The starting design is a 94-residue helical minibinder set against single-stranded DNA-binding protein.

Target: MNKIAATGRVVADAELRFTAAGDPIASFRLASDVGFGDKKTTNWFACQIWGKRGEALAPHLTKGQQVTVFGQLTLREWTNKDGVKAISPDIRVDEIELQGGKQSTAPAKDGGSAPFHVTDEMIPF

Starting design: MSLEEILRELARLVMEIKGARDLERKARRMAELEREHARNYPGYYGRFMRVLIKALRERKGLKKEDLELIFKYVNFGSSERNAREIVEAILKSQ

Structure prediction before any mutation:
Amino acid sequence: MNKIAATGRVVADAELRFTAAGDPIASFRLASDVGFGDKKTTNWFACQIWGKRGEALAPHLTKGQQVTVFGQLTLREWTNKDGVKAISPDIRVDEIELQGGKQSTAPAKDGGSAPFHVTDEMIPF
Amino acid sequence: MSLEEILRELARLVMEIKGARDLERKARRMAELEREHARNYPGYYGRFMRVLIKALRERKGLKKEDLELIFKYVNFGSSERNAREIVEAILKSQ
């Protein structure tokens, strides 16, 4: 059991996808910086938000959207076509906060982005 | 249409597919239902997809190409890769 908290930016617009049974999942990648200056590195997490909450959030998880996610990390092993093992850092998101100030992804914005917060009224039943 | 009416009509369209020519006409009608659903019931896409997938499993007899055509019309913006995954799961359940 673990709990990860990560802040960063959405790399590309989230994909709303469906399982074989029809359950919705919002899928996106998160670029999360660690450290400062010449020691800064970027971690690339594969994030998933399951169910109605993911369905409601996917349209708002656009490229450059700043977020903080809380959830469970899995280091998923896979093998590419060349037989080389790789690891994907996957986060199953339990909680997410959409923060204001998209980084330069919204053309024609007049004065920057306002904070966007998910409320109970935004989550379908 | 109400949410229940949309979902009932969707299931009916699937069960009444009679052949290849009928398939595309019904898929276009399903796309009309998807658009109405998305406009009026944006938080219920999972219900739509669950009804569609369940009906396709129960209908049986549709080929891979037929299923792929349906999901080209009905996907709520999901990817072609995701559609292929769903199609393969339906075929395996036959």

The binder's helix 3, helix 5 and a nearby loop gather around a target strand and turn running from Glu15 to Asp23. Binder residues Tyr45, Met49, Phe76, Ser78 and Ile86 surround the target's Phe18, while the backbone at the start of helix 3 hydrogen-bonds to the target's Glu55. Every structure and every effect on binding here comes from computation, not experiment.

## Variant 1

What happens when M49V, I53V and N82T are made together?

Prediction: The variant comes out far behind, with no reliable placement. In the starting design, Met49 lies against target Phe18 and Gly22, Ile53 meets target Ala20, and Asn82 hydrogen-bonds to the target's Phe18 backbone. Short, branched replacements may not reach these partners.

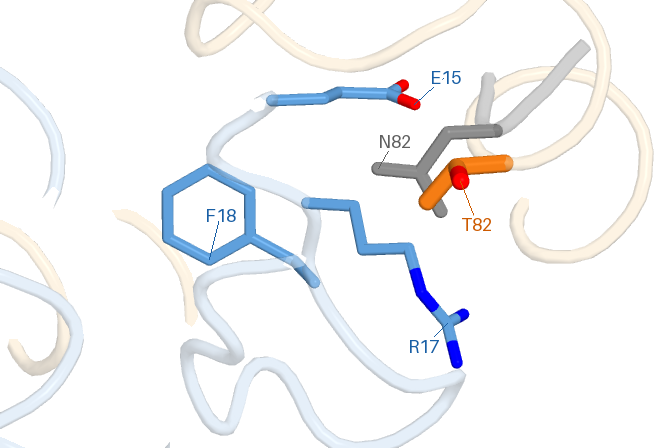
N82T, overlaid on the earlier pose near target Glu15, Arg17 and Phe18, with the old side chain gray, the new one orange and target residues blue. Here and below, any dashes link polar atoms that lie close in one sampled model; the discussion ignores those that don't recur across predictions.

## Variant 2

How does the starting design respond to Y44K, I53L and F76Y?

Prediction: The modelled interaction gets much weaker, and the pose is uncertain. Lysine puts a charge where Tyr44's backbone bonds to target Glu55, leucine reshapes the contact with target Ala20, and tyrosine adds a hydroxyl near target Phe18. Any could contribute.

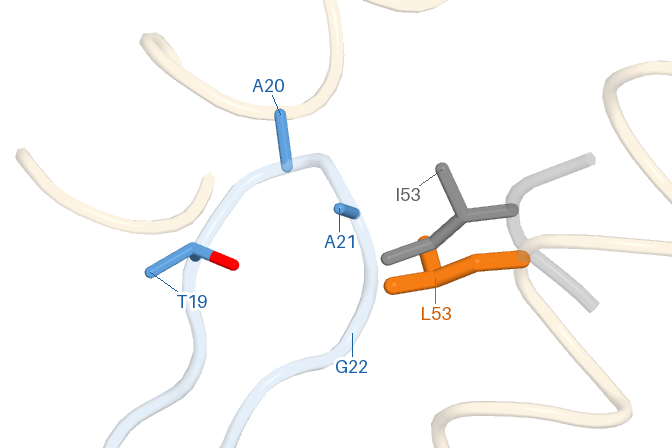
I53L beside target Thr19, Ala20, Ala21 and Gly22.

## Variant 3

What about Y44D and Y45F in helix 3, with S93N in helix 5?

Prediction: The effect is negative. Asp44 keeps the backbone bond to target Glu55 and gains a salt bridge with target Lys52. Phe45 preserves tyrosine's contacts with target Leu16, Phe18 and Glu55, and position 93 stays off the interface. The contacts leave the loss unexplained: a new salt bridge does not guarantee a gain.

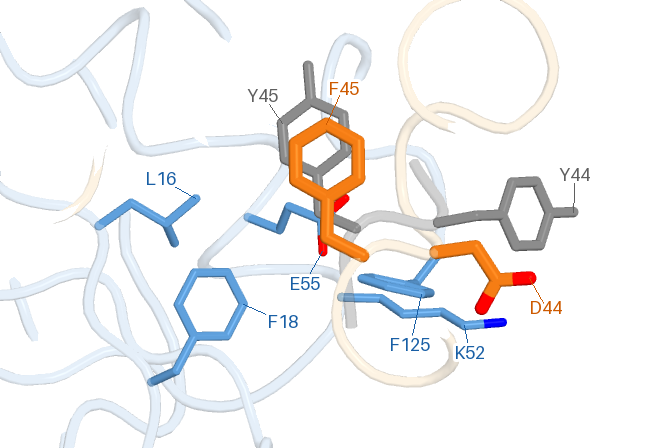
Y45F and Y44D with target Leu16, Phe18, Lys52 and Glu55.

## Variant 4

Where do R50I, N82S and I86K take the design?

Prediction: They greatly destabilize the complex, leaving no clear binding mode. Isoleucine cannot replace Arg50's salt bridge with target Asp23, serine has less reach than Asn82, and lysine brings charge to Ile86's nonpolar contact with target Phe18.

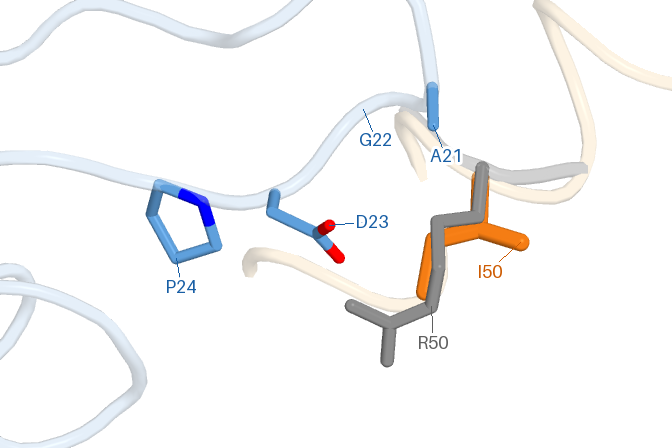
R50I, overlaid on the earlier pose near target Gly22, Asp23 and Pro24.

## Variant 5

What does A89I do by itself in helix 5?

Prediction: It falls far behind, and no dependable pose emerges. The binder's Ala89 only grazes target Ala20. Isoleucine may need more room than exists there, so a light contact need not signal a cavity to fill.

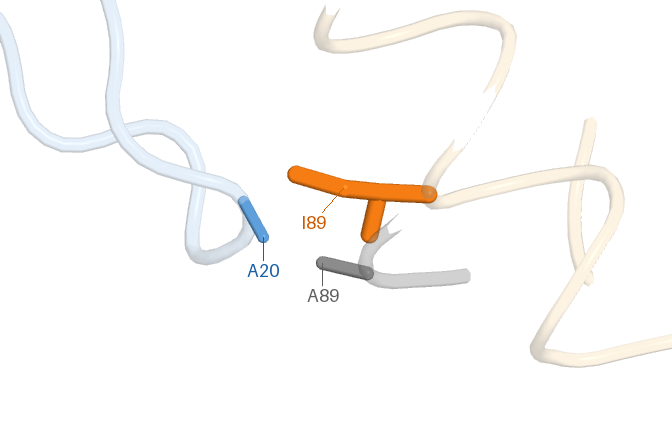
A89I beside target Ala20.

## Variant 6

How do M49L, F76R and I86V fare together?

Prediction: The effect is strongly negative. Leu49 keeps target Phe18 but loses Gly22, Arg76 gives up phenylalanine's contact with target Phe18, and Val86 touches target Phe18 and Ala20. The pose shifts, and the binder's Phe71 now meets that target ring while Tyr45 leaves it. The rearranged pocket presumably fits less well.

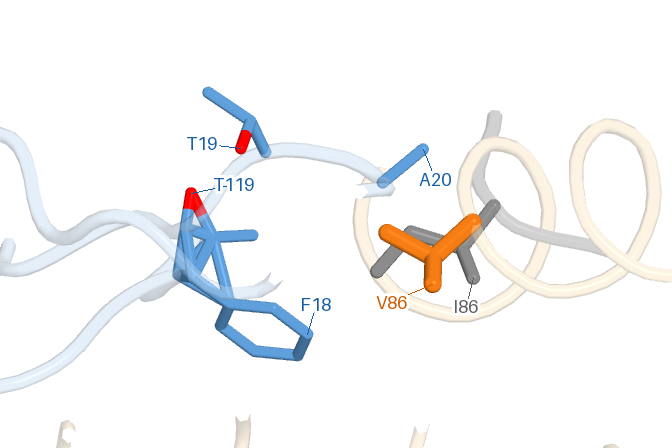
I86V with target Phe18, Thr19 and Ala20.

## Variant 7

What follows from G43Y, Y45F and S79D?

Prediction: The modelled interaction weakens sharply, without a trustworthy pose. Tyrosine adds bulk to a loop that skims target Lys52, Glu55 and Pro124, and Tyr45 loses its hydroxyl. Ser79 hydrogen-bonds to target Glu15, which an aspartate might instead repel.

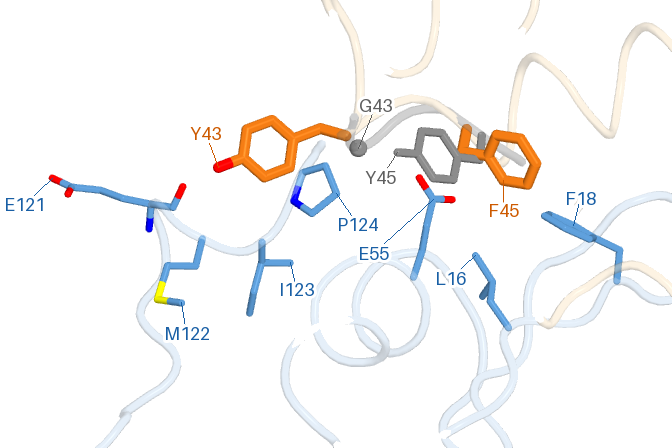
Y45F and G43Y, overlaid on the earlier pose near target Leu16, Phe18, Glu55 and Pro124.

## Variant 8

What if I86M alone exchanges one hydrophobic side chain for another?

Prediction: The complex is greatly destabilized. Ile86 rests against target Phe18, whereas Met86 merely brushes target Phe18 and Thr19. Shape seems to matter here as well as hydrophobicity.

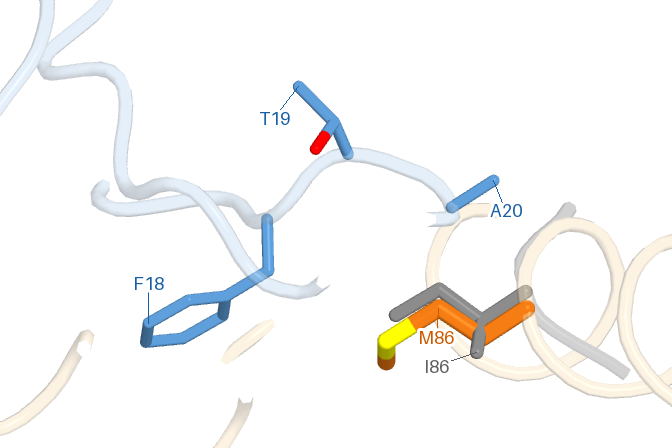
I86M with target Phe18, Thr19 and Ala20.

## Variant 9

What is the effect of Y45F with I53M and E85I?

Prediction: The variant trails by a wide margin and cannot be placed with confidence. Methionine changes Ile53's fit against target Ala20, and isoleucine removes an acid near target Arg17. Y45F has now appeared in three losing variants, but never alone, so its share is unknown.

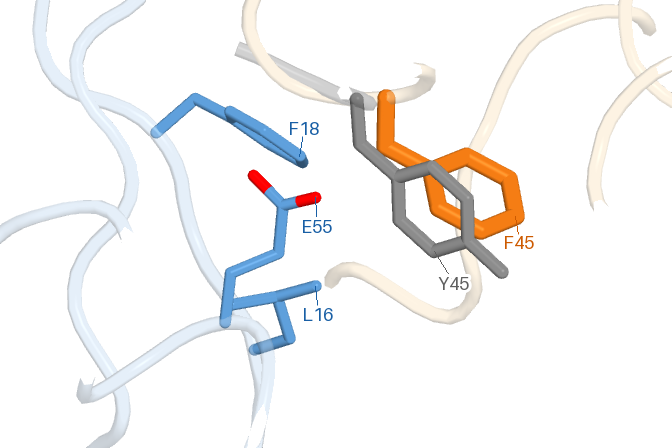
Y45F, overlaid on the earlier pose near target Leu16, Phe18 and Glu55.

## Variant 10

What does Y44F do on its own at the start of helix 3?

Prediction: It comes out ahead. Phe44 makes the same backbone hydrogen bond to target Glu55 as tyrosine, so the contacts do not explain why dropping the hydroxyl helps. This variant becomes the working design.

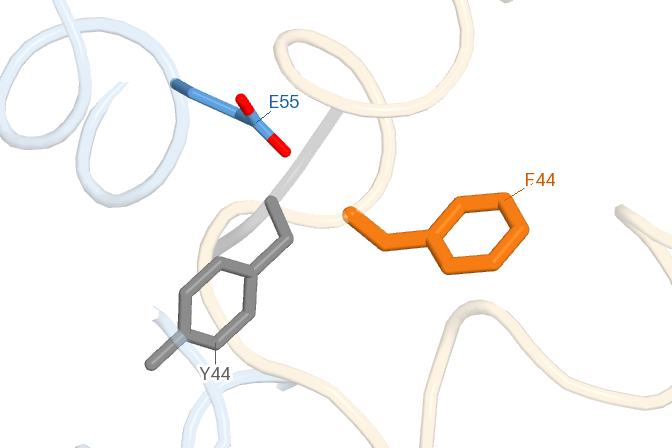
Y44F near target Glu55, with the old binder overlaid on the new pose.

## Variant 11

How does the working design take R57L, farther along helix 3?

Prediction: The modelled interaction gets far weaker, and the binder's position is unresolved. Arg57 donates a hydrogen bond to the target's Ala20 backbone. Leucine's side chain cannot, which probably releases an anchor on that turn.

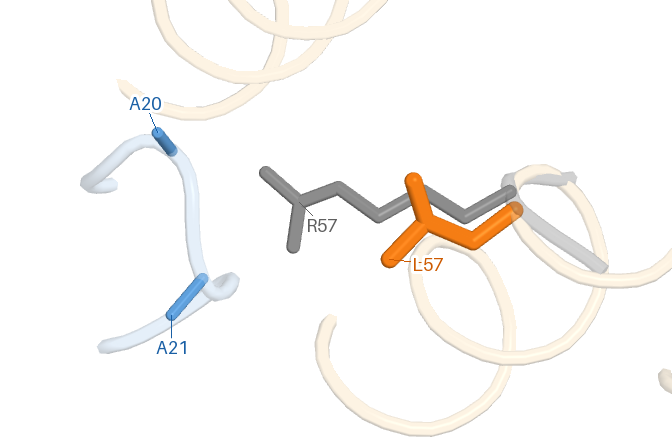
R57L, overlaid on the earlier pose near target Ala20 and Ala21.

## Variant 12

What comes of combining P42G, R47L and N82V?

Prediction: The effect is heavily negative, with no convincing pose. The binder's Pro42 only brushes target Met122, and Arg47 has no lasting contact. Glycine may loosen the loop, while valine cannot make Asn82's hydrogen bond to the target's Phe18 backbone.

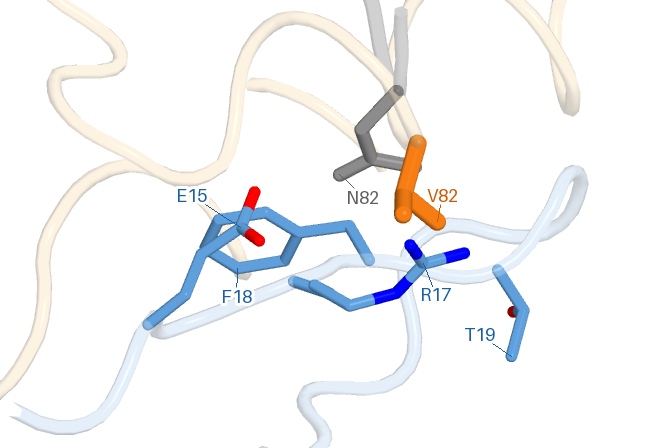
N82V, overlaid on the earlier pose near target Glu15, Arg17 and Phe18.

## Variant 13

What does G43K do in the loop before helix 3?

Prediction: It strongly destabilizes the complex. Gly43 lightly touches target Lys52 and Glu55, but Lys43 presses against that lysine, bringing positive charges together. The binder's Ser78 also loses target Phe18. Repulsion may contribute, although the loss with tyrosine in variant 7 would also fit a need for glycine's small size.

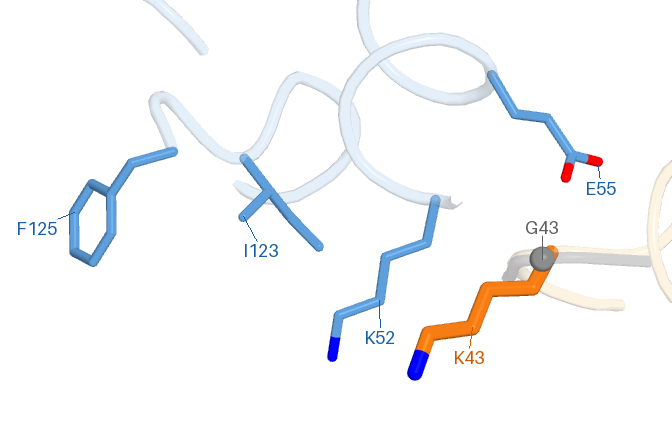
G43K with target Lys52 and Glu55.

## Variant 14

How do R39H, F44L and N82Y compare with the working design?

Prediction: They land far behind, and the pose is in doubt. The binder's Arg39, in helix 2, makes no regular target contact, and Phe44 bonds to target Glu55 through its backbone. Tyrosine may be too large for Asn82's place beside target Arg17 and Phe18.

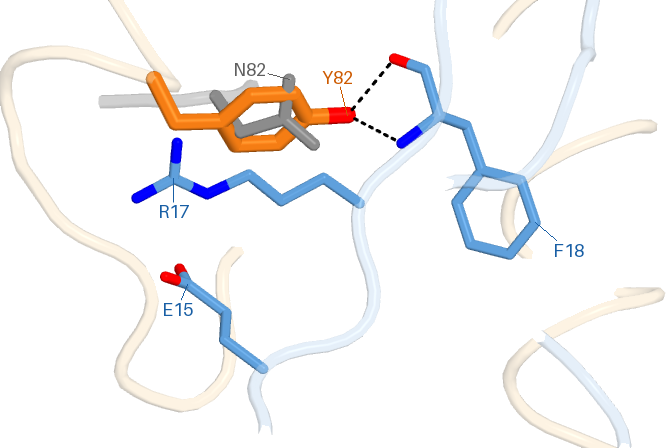
N82Y with target Glu15, Arg17 and Phe18.

## Variant 15

What happens with Y41L, R57K and S78L?

Prediction: The modelled interaction gets weaker. Position 41 stays off the interface, and Leu78 touches target Phe18 as serine does. Lys57 keeps the charge but loses arginine's hydrogen bond to target Ala20. The binder's Ala89 gains contact with that alanine, while Ser79 loses a backbone bond to target Glu15. The missing hydrogen bonds plausibly outweigh the added packing.

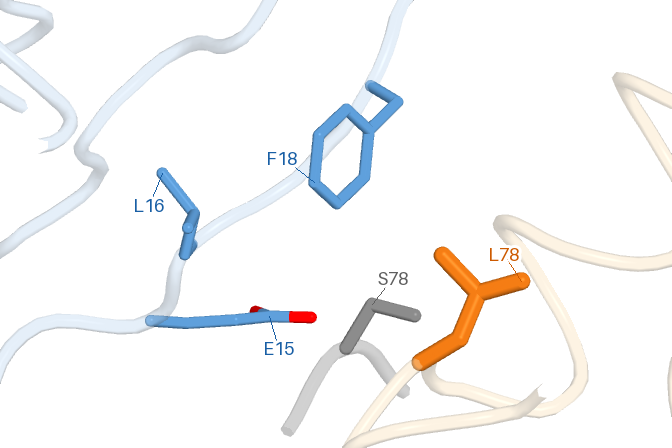
S78L with target Glu15, Leu16 and Phe18.

## Variant 16

Where does the combination R47L, M49E and I86V stand?

Prediction: It is far behind, with no settled pose. Arg47 has no steady target partner, but Met49 and Ile86 both flank target Phe18. Burying an acid against that ring is probably costly, and valine offers it less surface.

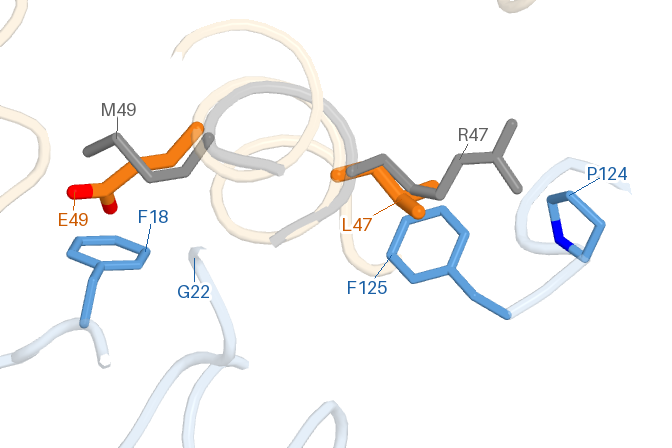
M49E and R47L, overlaid on the earlier pose near target Phe18 and Gly22.

## Variant 17

What do R47E and R50K in helix 3 do alongside E85Y in helix 5?

Prediction: They stabilize the complex. Glu47 comes into light contact with target Lys52, and Lys50 keeps the salt bridge to target Asp23 while packing against it and Gly22. Tyr85 trades glutamate's salt bridge with target Arg17 for packing against target Thr19, Ala20, Pro124 and Phe125.

The pose shifts, and the binder's Arg81 now lies against target Glu121 and hydrogen-bonds to the target backbone at Glu121 and Ile123. Engaging this C-terminal tail may explain the gain, though no substitution is isolated. All three join Y44F in the working design.

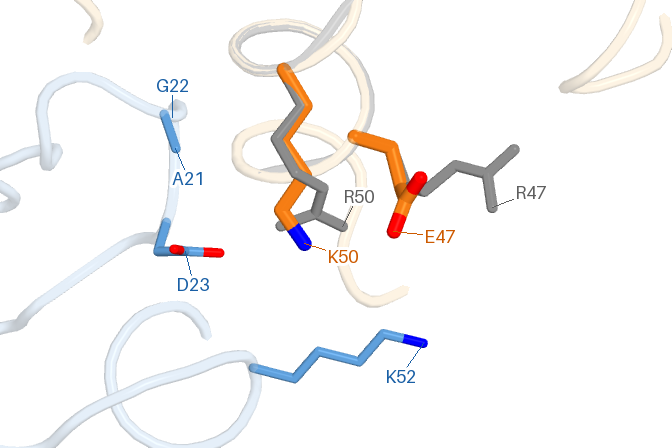
R50K and R47E near target Gly22, Asp23 and Lys52, with the old binder overlaid on the new pose.

## Variant 18

What do K50T, R81Y and N82Q do to this working design?

Prediction: The effect is sharply negative, and no credible pose is found. Threonine cannot form a salt bridge with target Asp23, and tyrosine is unlikely to reproduce Arg81's hydrogen bonds along the target's tail. Glutamine lengthens Asn82, which now touches target Phe125 as well as Arg17.

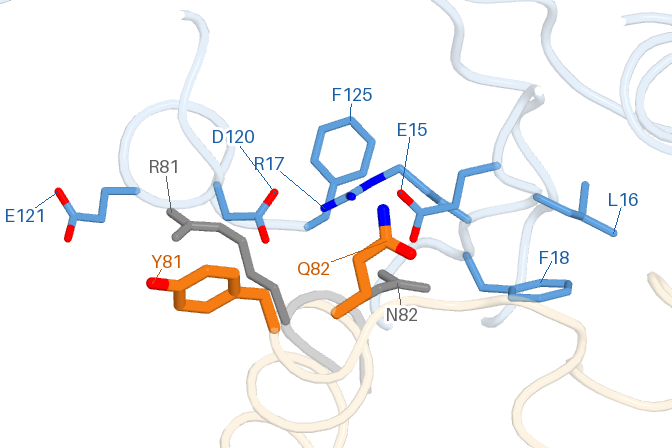
R81Y and N82Q, overlaid on the earlier pose near target Arg17, Phe18, Asp120, Glu121 and Phe125.

## Variant 19

How does N82Q fare with S78M and Y85V?

Prediction: The modelled interaction becomes much weaker. Met78 still touches target Phe18, and Gln82 keeps the backbone bond there but loses target Arg17 and Phe125. Val85 retains none of tyrosine's contacts, and the binder's Arg81 lets go of target Glu121 and Ile123. This suggests that these helix 5 residues hold the tail together.

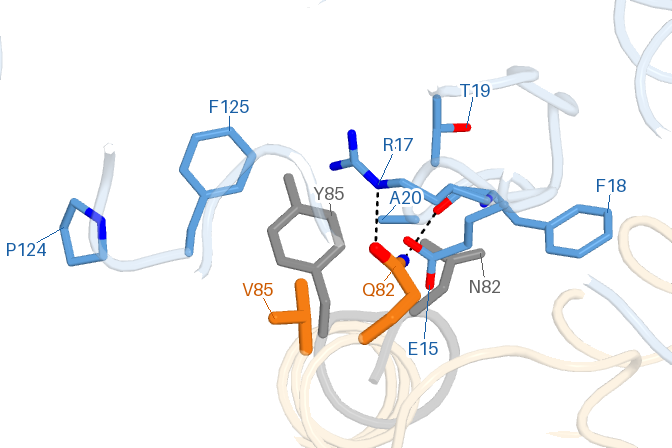
N82Q and Y85V with target Arg17, Phe18, Thr19, Ala20, Pro124 and Phe125.

## What the predictions favor

The best design is variant 17, carrying Y44F, R47E, R50K and E85Y. It comes out far ahead of the start in the prediction, with a confidently modelled interface.

Final design: MSLEEILRELARLVMEIKGARDLERKARRMAELEREHARNYPGFYGEFMKVLIKALRERKGLKKEDLELIFKYVNFGSSERNARYIVEAILKSQ

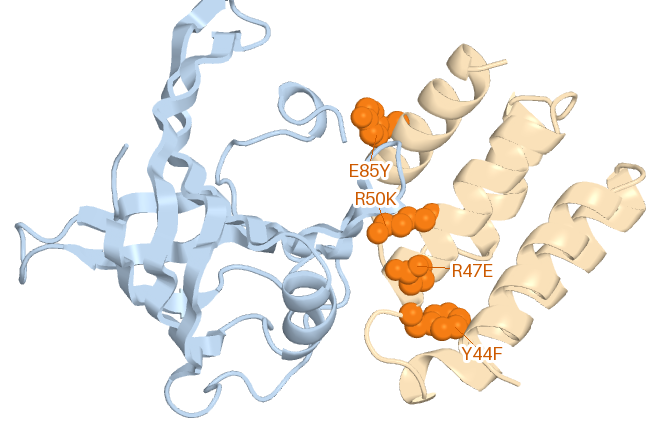
The final complex, with the target pale blue, the binder pale orange and side chains that differ from the start as orange spheres.

The predictions favor a close-fitting, largely nonpolar pocket for target Phe18, built from the binder's Tyr45, Met49, Phe76, Ser78 and Ile86, with Ile53 against target Ala20. Polar anchors surround it: on the target, Ala20's backbone takes Arg57, Phe18's backbone takes Asn82, Glu15 takes Ser79, and Asp23 takes a positive residue at position 50. The binder backbone from 44 to 46 holds target Glu55, with phenylalanine preferred to tyrosine at 44. An aromatic residue at 85 and arginine at 81 extend the interface to the target's tail.

The clearest things to avoid, each tested alone, are lysine at binder position 43, leucine at 57, methionine at 86 and isoleucine at 89. Charges in the pocket and replacements for Asn82 also fare poorly in the predictions, though that evidence comes only from combined substitutions.